The target is a Sel1 repeat family protein from Pseudidiomarina donghaiensis, or possibly one domain of it.

Target sequence: MAEFYFQQAITNDDLASLKAYIEWLDYYVDTTHAKAFPYVLRAAKKNDPKSMGRMSDHYLKGIGTAVNYGAARDWAARAISAGLEDAENELVLALLMSTPPSSTHWYSYTQNTRGGKLYTASSANYGPMNLSGRRIQYVLNLTKYGSIQTQHYDDIIFPREYTNFVTAYKVDCSQRELQEIGYLLLNGDKLVYEALESGRWGWGKPDSTSTTSRLLQRICN

The site combines strands and loops with a short stretch of helix, offering aromatic, charged and polar side chains. The binder is a 125-residue nanobody with three binding loops, CDR1 to CDR3.

Starting nanobody: EVQLLESGGGLVQPGGSLRLSCAASGRTDDIFAEGWFRQAPGKGREFVATITFFSGLNYYGDSVKGRFTISRDNSKNTAYLQMNSLRAEDTAVYYCAAQVGRRGYPSSSKYYDYWGQGTQVTVSS

Predicted structure:
Amino acid sequence: MAEFYFQQAITNDDLASLKAYIEWLDYYVDTTHAKAFPYVLRAAKKNDPKSMGRMSDHYLKGIGTAVNYGAARDWAARAISAGLEDAENELVLALLMSTPPSSTHWYSYTQNTRGGKLYTASSANYGPMNLSGRRIQYVLNLTKYGSIQTQHYDDIIFPREYTNFVTAYKVDCSQRELQEIGYLLLNGDKLVYEALESGRWGWGKPDSTSTTSRLLQRICN
Amino acid sequence: EVQLLESGGGLVQPGGSLRLSCAASGRTDDIFAEGWFRQAPGKGREFVATITFFSGLNYYGDSVKGRFTISRDNSKNTAYLQMNSLRAEDTAVYYCAAQVGRRGYPSSSKYYDYWGQGTQVTVSS
Repeated sequence: MAEFYFQQAITNDDLASLKAYIEWLDYYVDTTHAKAFPYVLRAAKKNDPKSMGRMSDHYLKGIGTAVNYGAARDWAARAISAGLEDAENELVLALLMSTPPSSTHWYSYTQNTRGGKLYTASSANYGPMNLSGRRIQYVLNLTKYGSIQTQHYDDIIFPREYTNFVTAYKVDCSQRELQEIGYLLLNGDKLVYEALESGRWGWGKPDSTSTTSRLLQRICN
Repeated sequence: EVQLLESGGGLVQPGGSLRLSCAASGRTDDIFAEGWFRQAPGKGREFVATITFFSGLNYYGDSVKGRFTISRDNSKNTAYLQMNSLRAEDTAVYYCAAQVGRRGYPSSSKYYDYWGQGTQVTVSS
């Protein structure tokens, strides 16, 4: 009954009707959210930023579609350009999944004081984009360790173990400033933990002796 | 398990300079950020500056931007706050703080797990 009335309403291809139908499908029909995919796509093509961000998530996770990290990246970038800052998380994940730590596209540029080797890859970058009066590139830094590393927090029972540490940045080359989006822990290519909190840290300048100053030199040439 | 020891406070004339030091000891490998907060009498705690441990990014409160510089010597596990062009309103107790987990944002004191005992900075003519 309700589906019949929704199908009639969305025949007019109205954005509000599409969003109502998507919500109905998600809560009452298919909790995997896969059945909503074609209607999310229609809403995203009408320039709805949240639907654009959700398209990225569909492609990242293979929900209602095959996994496609290129499409996930492109929809996340469109969502960001339309003002959905939270889509930066999807962009970072799409970049990482398309260029996992085992990829041969990673090139070493320095080393930290804990024995980690630091890498960049052009395939793990995106941009430039014009956002909020800045010309921004998205950049992943990969730190590889030769041994298992352990992360402890007072609110977890078991420490997180990882071999690869990814830091995600927004980079403004003209101001020589970065904004740390967050980080990801991986054991080999397997994601163990993500802490992506876009927009909280503000723009910072790297100390001249930092490894991040060397990252800027590689990215902003 | 982290202990923070401040030094370098004192009395200075307006327009003068001071350098504060914060030496970290204990389990310093888990520190993600070290920073400075200050508290004037009758006021709340104000964010001054923070440096991130791995990325080396510097963050400043609006009232000190352009006058204060934070830096770090990894070999000594010590952060420094160079304070230039000091004003009477910079008079406060300055606290060093360390964030172990990378949570929230650098300007919020609630995300800092370890604190020093404070050092007095007084700017008077």

Residues are numbered sequentially along each chain, without an antibody numbering scheme. However plausible they look, all structures and binding effects here are computed rather than measured. Each design mutates the current lead, the best sequence up to that point.

## Design 1: S55N+P106V

S55N+P106V is predicted to make the nanobody bind worse. Position 55 in CDR2 gains an amide, while position 106 in CDR3 loses its rigid proline ring. Neither this design nor the start can be placed reliably on the target, so contacts offer no explanation. The start remains the current lead.

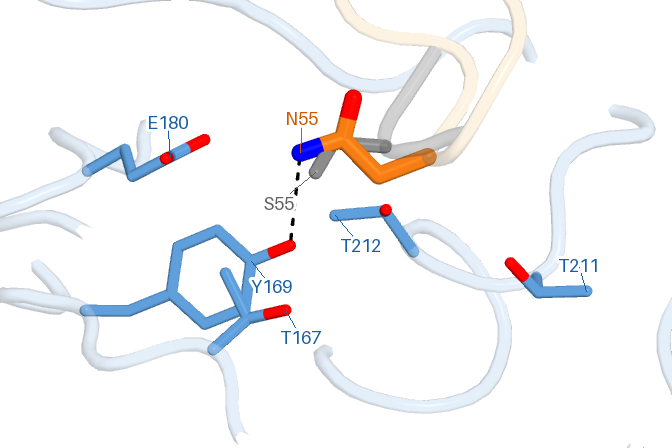
S55N near target Tyr169 and Thr212, with the old side chain in gray, the new one in orange and target residues in blue. Dashes in these pictures mark polar contacts in a single prediction; only those that persist from model to model count as bonds in the text.

## Design 2: S55N+N58T

The S55N+N58T variant is expected to bind more strongly than the start, and a defined binding orientation emerges. In CDR2, Asn55 hydrogen-bonds to target Tyr169 and rests against target Thr212, with which it also forms a backbone hydrogen bond. Binder Thr58 pairs backbone to backbone with target Lys205 and adds another hydrogen bond to that residue's main chain.

Threonine favors extended conformations, which may suit pairing with this target strand, though neither mutation is tested alone. Both carry forward.

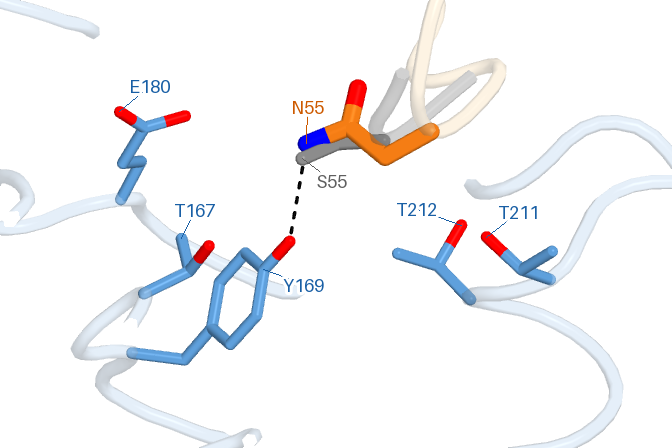
S55N with target Thr167, Tyr169, Glu180 and Thr212.

## Design 3: P106L

With P106L, predicted binding is poorer. Leucine lies against target Trp201 just as proline does, but binder Thr52 loses touch with that tryptophan. The larger side chain may disturb the packing around the ring. Pro106 stays.

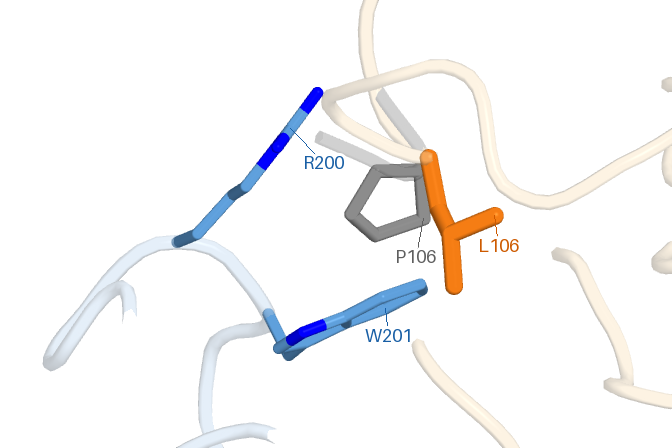
P106L beside target Arg200 and Trp201.

## Design 4: T52V

T52V appears to improve modelled binding and joins the current lead. Swapping a hydroxyl for a methyl makes this CDR2 residue more hydrophobic at nearly the same size. Thr52 touches target Trp201, whereas Val52 has no consistent partner here; instead, neighboring Ile51 meets target Asp207. The benefit may therefore be indirect, through how the loop sits.

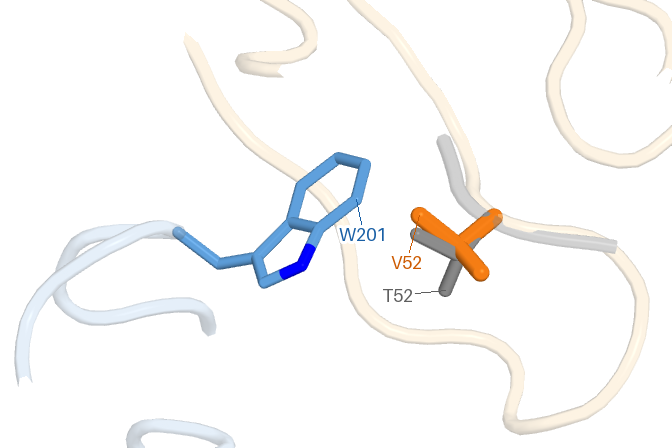
T52V next to target Trp201.

## Design 5: I51A+N55I

I51A+N55I is predicted to make the nanobody bind far worse, and is dropped. Alanine trims the side chain that leans on target Asp207, and isoleucine cannot reproduce the asparagine's hydrogen bond to target Tyr169. The binder no longer has a reliable placement, and either CDR2 change could be responsible.

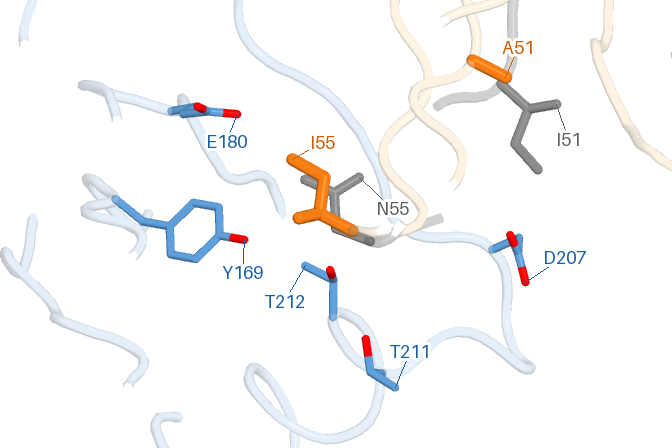
I51A+N55I among target Tyr169, Asp207 and Thr212.

## Design 6: T58R

The T58R variant is expected to bind far more weakly than the current lead. Arginine keeps the backbone pairing with target Lys205, trades the additional hydrogen bond for one to target Pro206, and forms a salt bridge with target Asp207. Meanwhile, binder Ile51 parts from Asp207.

These contacts hardly explain so large a drop, though a long, flexible side chain may support the strand pairing less well. Thr58 stays.

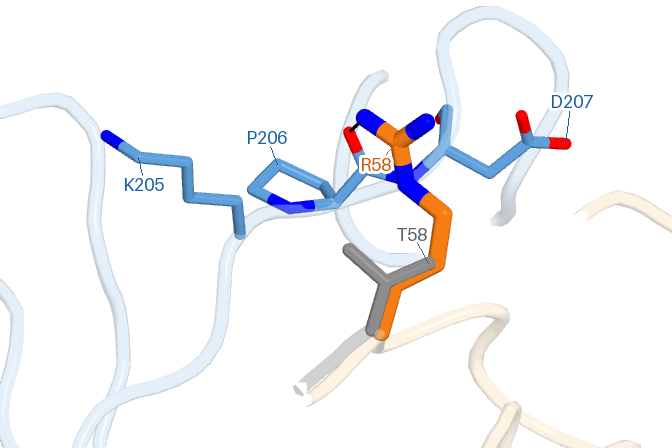
T58R alongside target Lys205, Pro206 and Asp207.

## Design 7: P106V

If P106V is made, predicted binding is comparable. Both residues sit against target Trp201, and valine is closer to proline in size than leucine is, which may explain why it is tolerated. The current lead is unchanged.

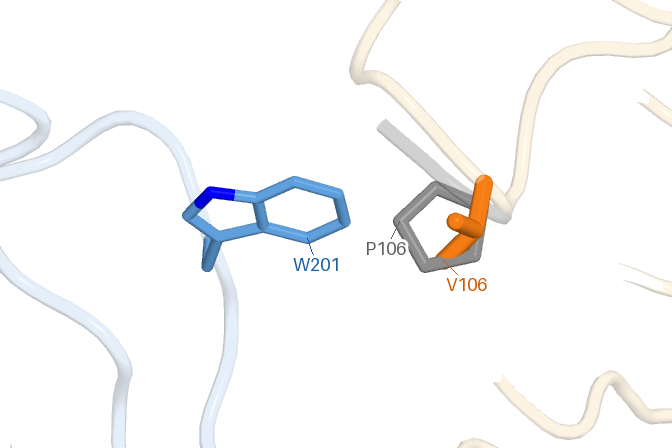
P106V beside target Trp201.

## Design 8: R102Y+R103S

R102Y+R103S appears to impair computed binding. In CDR3, Tyr102 still touches target Tyr153 and Tyr183, but the backbone pairing with Tyr153 disappears and the salt bridge to target Glu180 becomes a hydrogen bond. Ser103 preserves a backbone hydrogen bond to target Arg200.

Elsewhere, binder Gly104 gains a hydrogen bond to target Trp201, while binder Asn55 loses its bond to target Tyr169. Removing positive charge is a plausible cost, and neither mutation is kept.

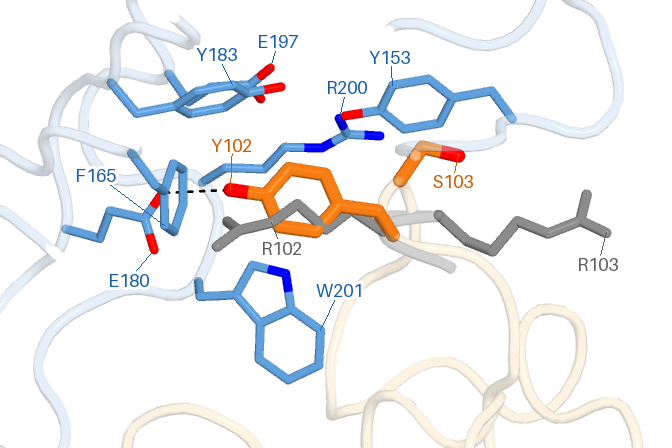
R102Y+R103S with target Tyr153, Glu180, Tyr183 and Arg200.

## Design 9: G56A

G56A is predicted to make the nanobody bind worse. The backbone hydrogen bond to target Asp207 survives, and binder Ala33 and Phe54 pick up contacts with target Trp201 and Glu180, respectively. However, binder Ile51 and Asn55 stop nestling against target Asp207 and Thr212. Even an added methyl may reshape this part of CDR2, so glycine's flexibility probably matters. Gly56 stays.

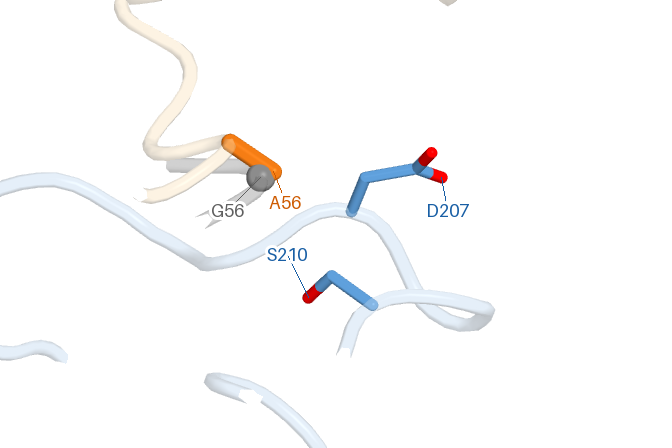
G56A near target Asp207 and Ser210.

## Design 10: F32S+P106R

The F32S+P106R variant is expected to show far weaker binding and is discarded. Phe32 in CDR1 lies against target Tyr153 and Trp201, and binder Pro106 also touches Trp201; neither replacement holds a lasting contact. Binder Tyr59 leaves Trp201 too, and Asn55 switches its hydrogen bond from target Tyr169 to Glu180. Together, the polar substitutions probably dismantle a hydrophobic cluster around the tryptophan.

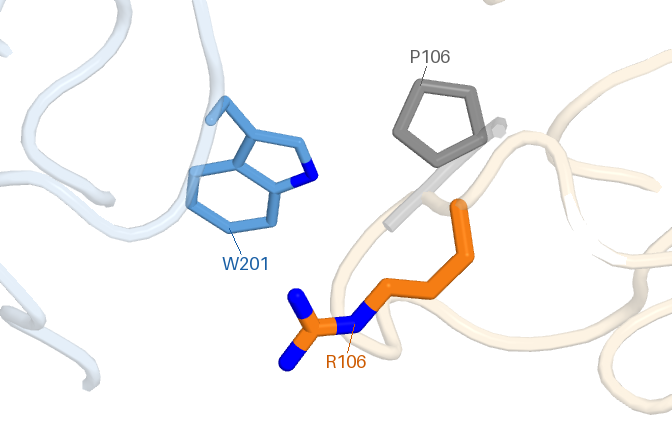
P106R next to target Trp201.

## Design 11: R102Y

With R102Y alone, predicted binding is poorer. The tyrosine touches target Tyr183 and Trp201 and hydrogen-bonds to target Glu180, but gives up arginine's salt bridge and its contacts with target Tyr153. Binder Ile51 also separates from target Asp207. An aromatic ring seems a poor substitute for charge and backbone pairing here. Arg102 stays.

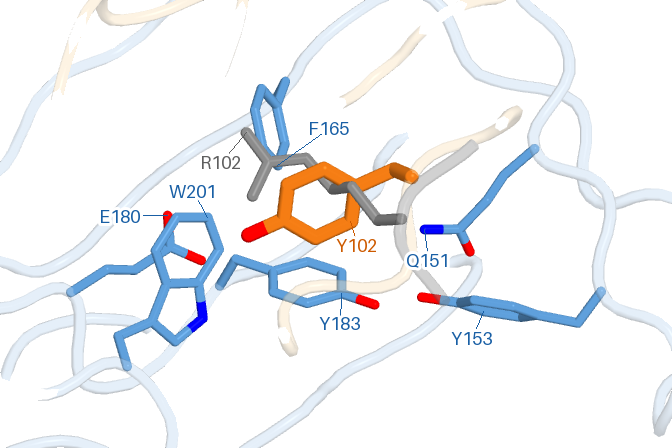
R102Y near target Tyr153, Glu180, Tyr183 and Trp201, with the old binder overlaid on the new pose.

## Design 12: G56N+Y105S

G56N+Y105S appears to impair modelled binding severely, leaving no dependable orientation. In the current lead, Gly56 pairs with the backbone of target Asp207, and Tyr105 in CDR3 rests on target Arg200. The result fits a need for glycine at 56, although the serine could also contribute. Both mutations are dropped.

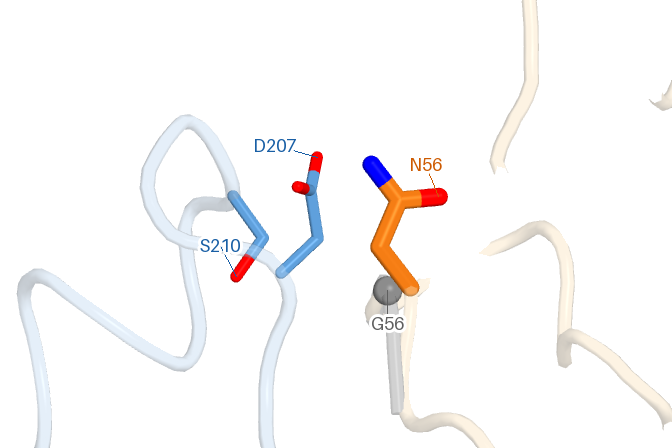
G56N with target Asp207 and Ser210.

## Design 13: D30G

D30G is predicted to leave binding about the same. Asp30 in CDR1 only grazes target His152 and Tyr153, and glycine makes no persistent contact, suggesting a peripheral position. Binder Asn55 loses its hydrogen bond to target Tyr169 and its packing against Thr212 without evident cost, so those contacts may not be essential. The current lead keeps Asp30.

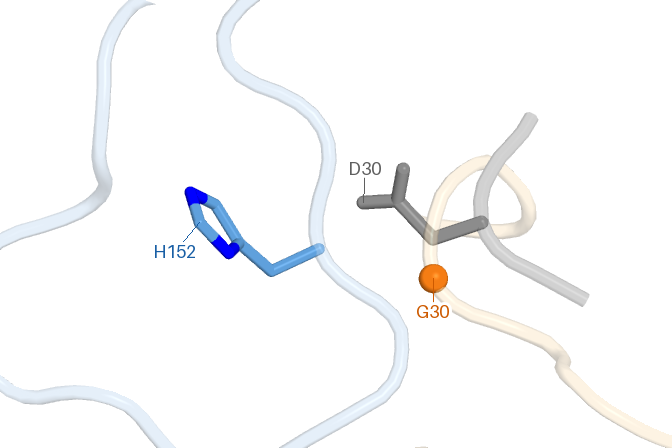
D30G beside target His152.

## Design 14: Y105V

The Y105V variant is expected to bind more strongly and becomes the current lead. Tyrosine's contact with target Arg200 goes, and valine merely brushes target Trp201. The gains lie elsewhere: binder Ala33 settles against Trp201, and binder Gly104 forms a backbone hydrogen bond to it. A smaller residue may let CDR3 fit more closely around the tryptophan.

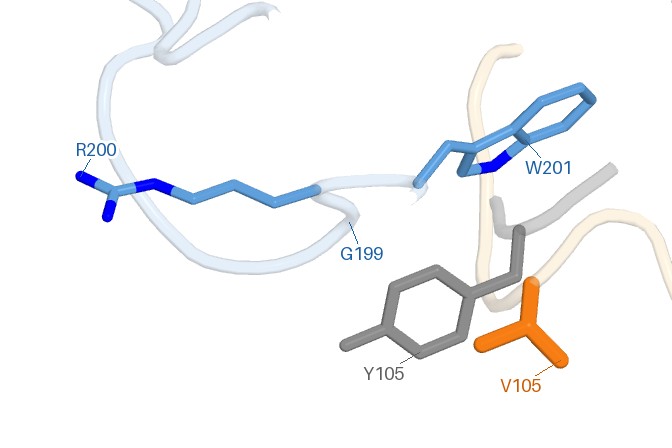
Y105V near target Gly199, Arg200 and Trp201.

## Design 15: R103S+P106L

If R103S+P106L is made, predicted binding is far poorer. In the current lead, Arg103 now forms a salt bridge with target Asp155 and a backbone hydrogen bond to target Trp201. Serine loses both and only skims target Arg200, while Leu106 still touches Trp201.

Binder Asp29, Phe32 and Ala33 also lose contacts with target Gln151, Tyr153 and Trp201, respectively, suggesting that the disturbance spreads to CDR1. The pair is discarded.

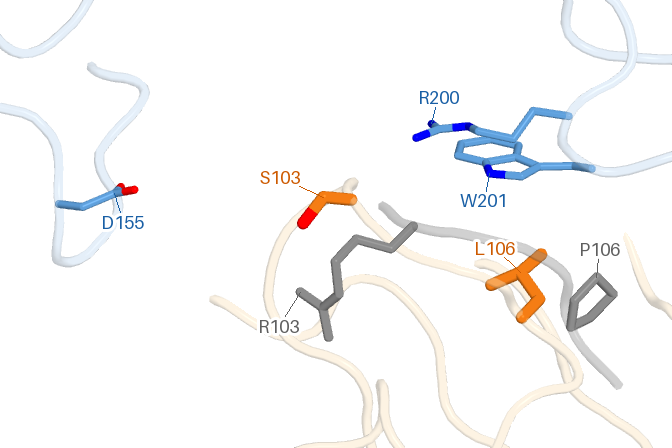
R103S+P106L with target Asp155, Arg200 and Trp201.

## Design 16: P106L

P106L alone appears to impair computed binding and is not kept. Leucine retains proline's contact with target Trp201, yet the same CDR1 contacts vanish as in design 15. Leucine is thus enough to cause those losses, and the pair's steeper drop suggests that Arg103 makes its own contribution.

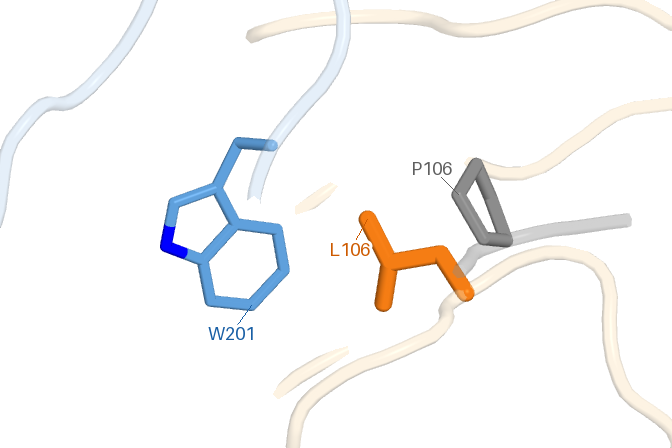
P106L next to target Trp201.

## What the predictions favor

The best overall is design 14, carrying T52V+S55N+N58T+Y105V. It is predicted to bind far better than the start, with moderate confidence in the modelled interface.

Final nanobody: EVQLLESGGGLVQPGGSLRLSCAASGRTDDIFAEGWFRQAPGKGREFVATIVFFNGLTYYGDSVKGRFTISRDNSKNTAYLQMNSLRAEDTAVYYCAAQVGRRGVPSSSKYYDYWGQGTQVTVSS

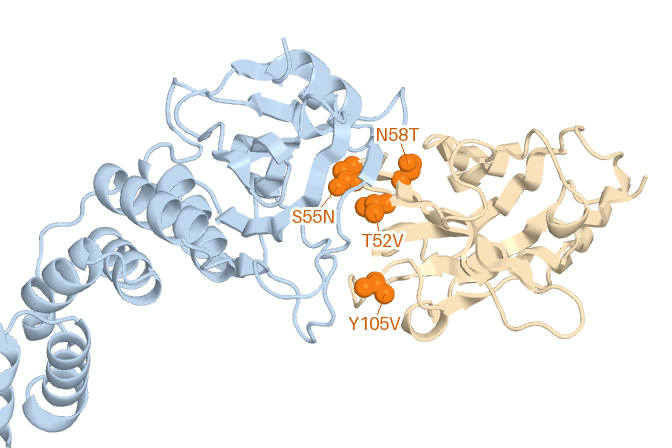
The final complex, with the target in pale blue, the binder in pale orange and side chains that differ from the start as orange spheres.

The predictions favor a snug, largely hydrophobic surround for target Trp201, built from all three binder loops and including Phe32, Ala33, Tyr59, Pro106 and, in the final model, Val52. Compact side chains suit this region: valine is preferred to threonine at 52 and to tyrosine at 105, and proline or valine fits at 106.

In CDR2, they favor Asn55 and Thr58 together, with glycine at 56, allowing backbone pairing with target Lys205 and Asp207. Binder Phe54 and Leu57 add hydrophobic contacts, though neither is varied. In CDR3, they favor arginines at 102 and 103, opposite target Glu180 and Asp155.

The changes to avoid are removing those charges, enlarging Gly56, and placing arginine at 58 or leucine at 106. I51A+N55I and F32S+P106R are also strongly disfavored as pairs. On this surface, a new contact appears to be worth little if it unsettles the loops around it.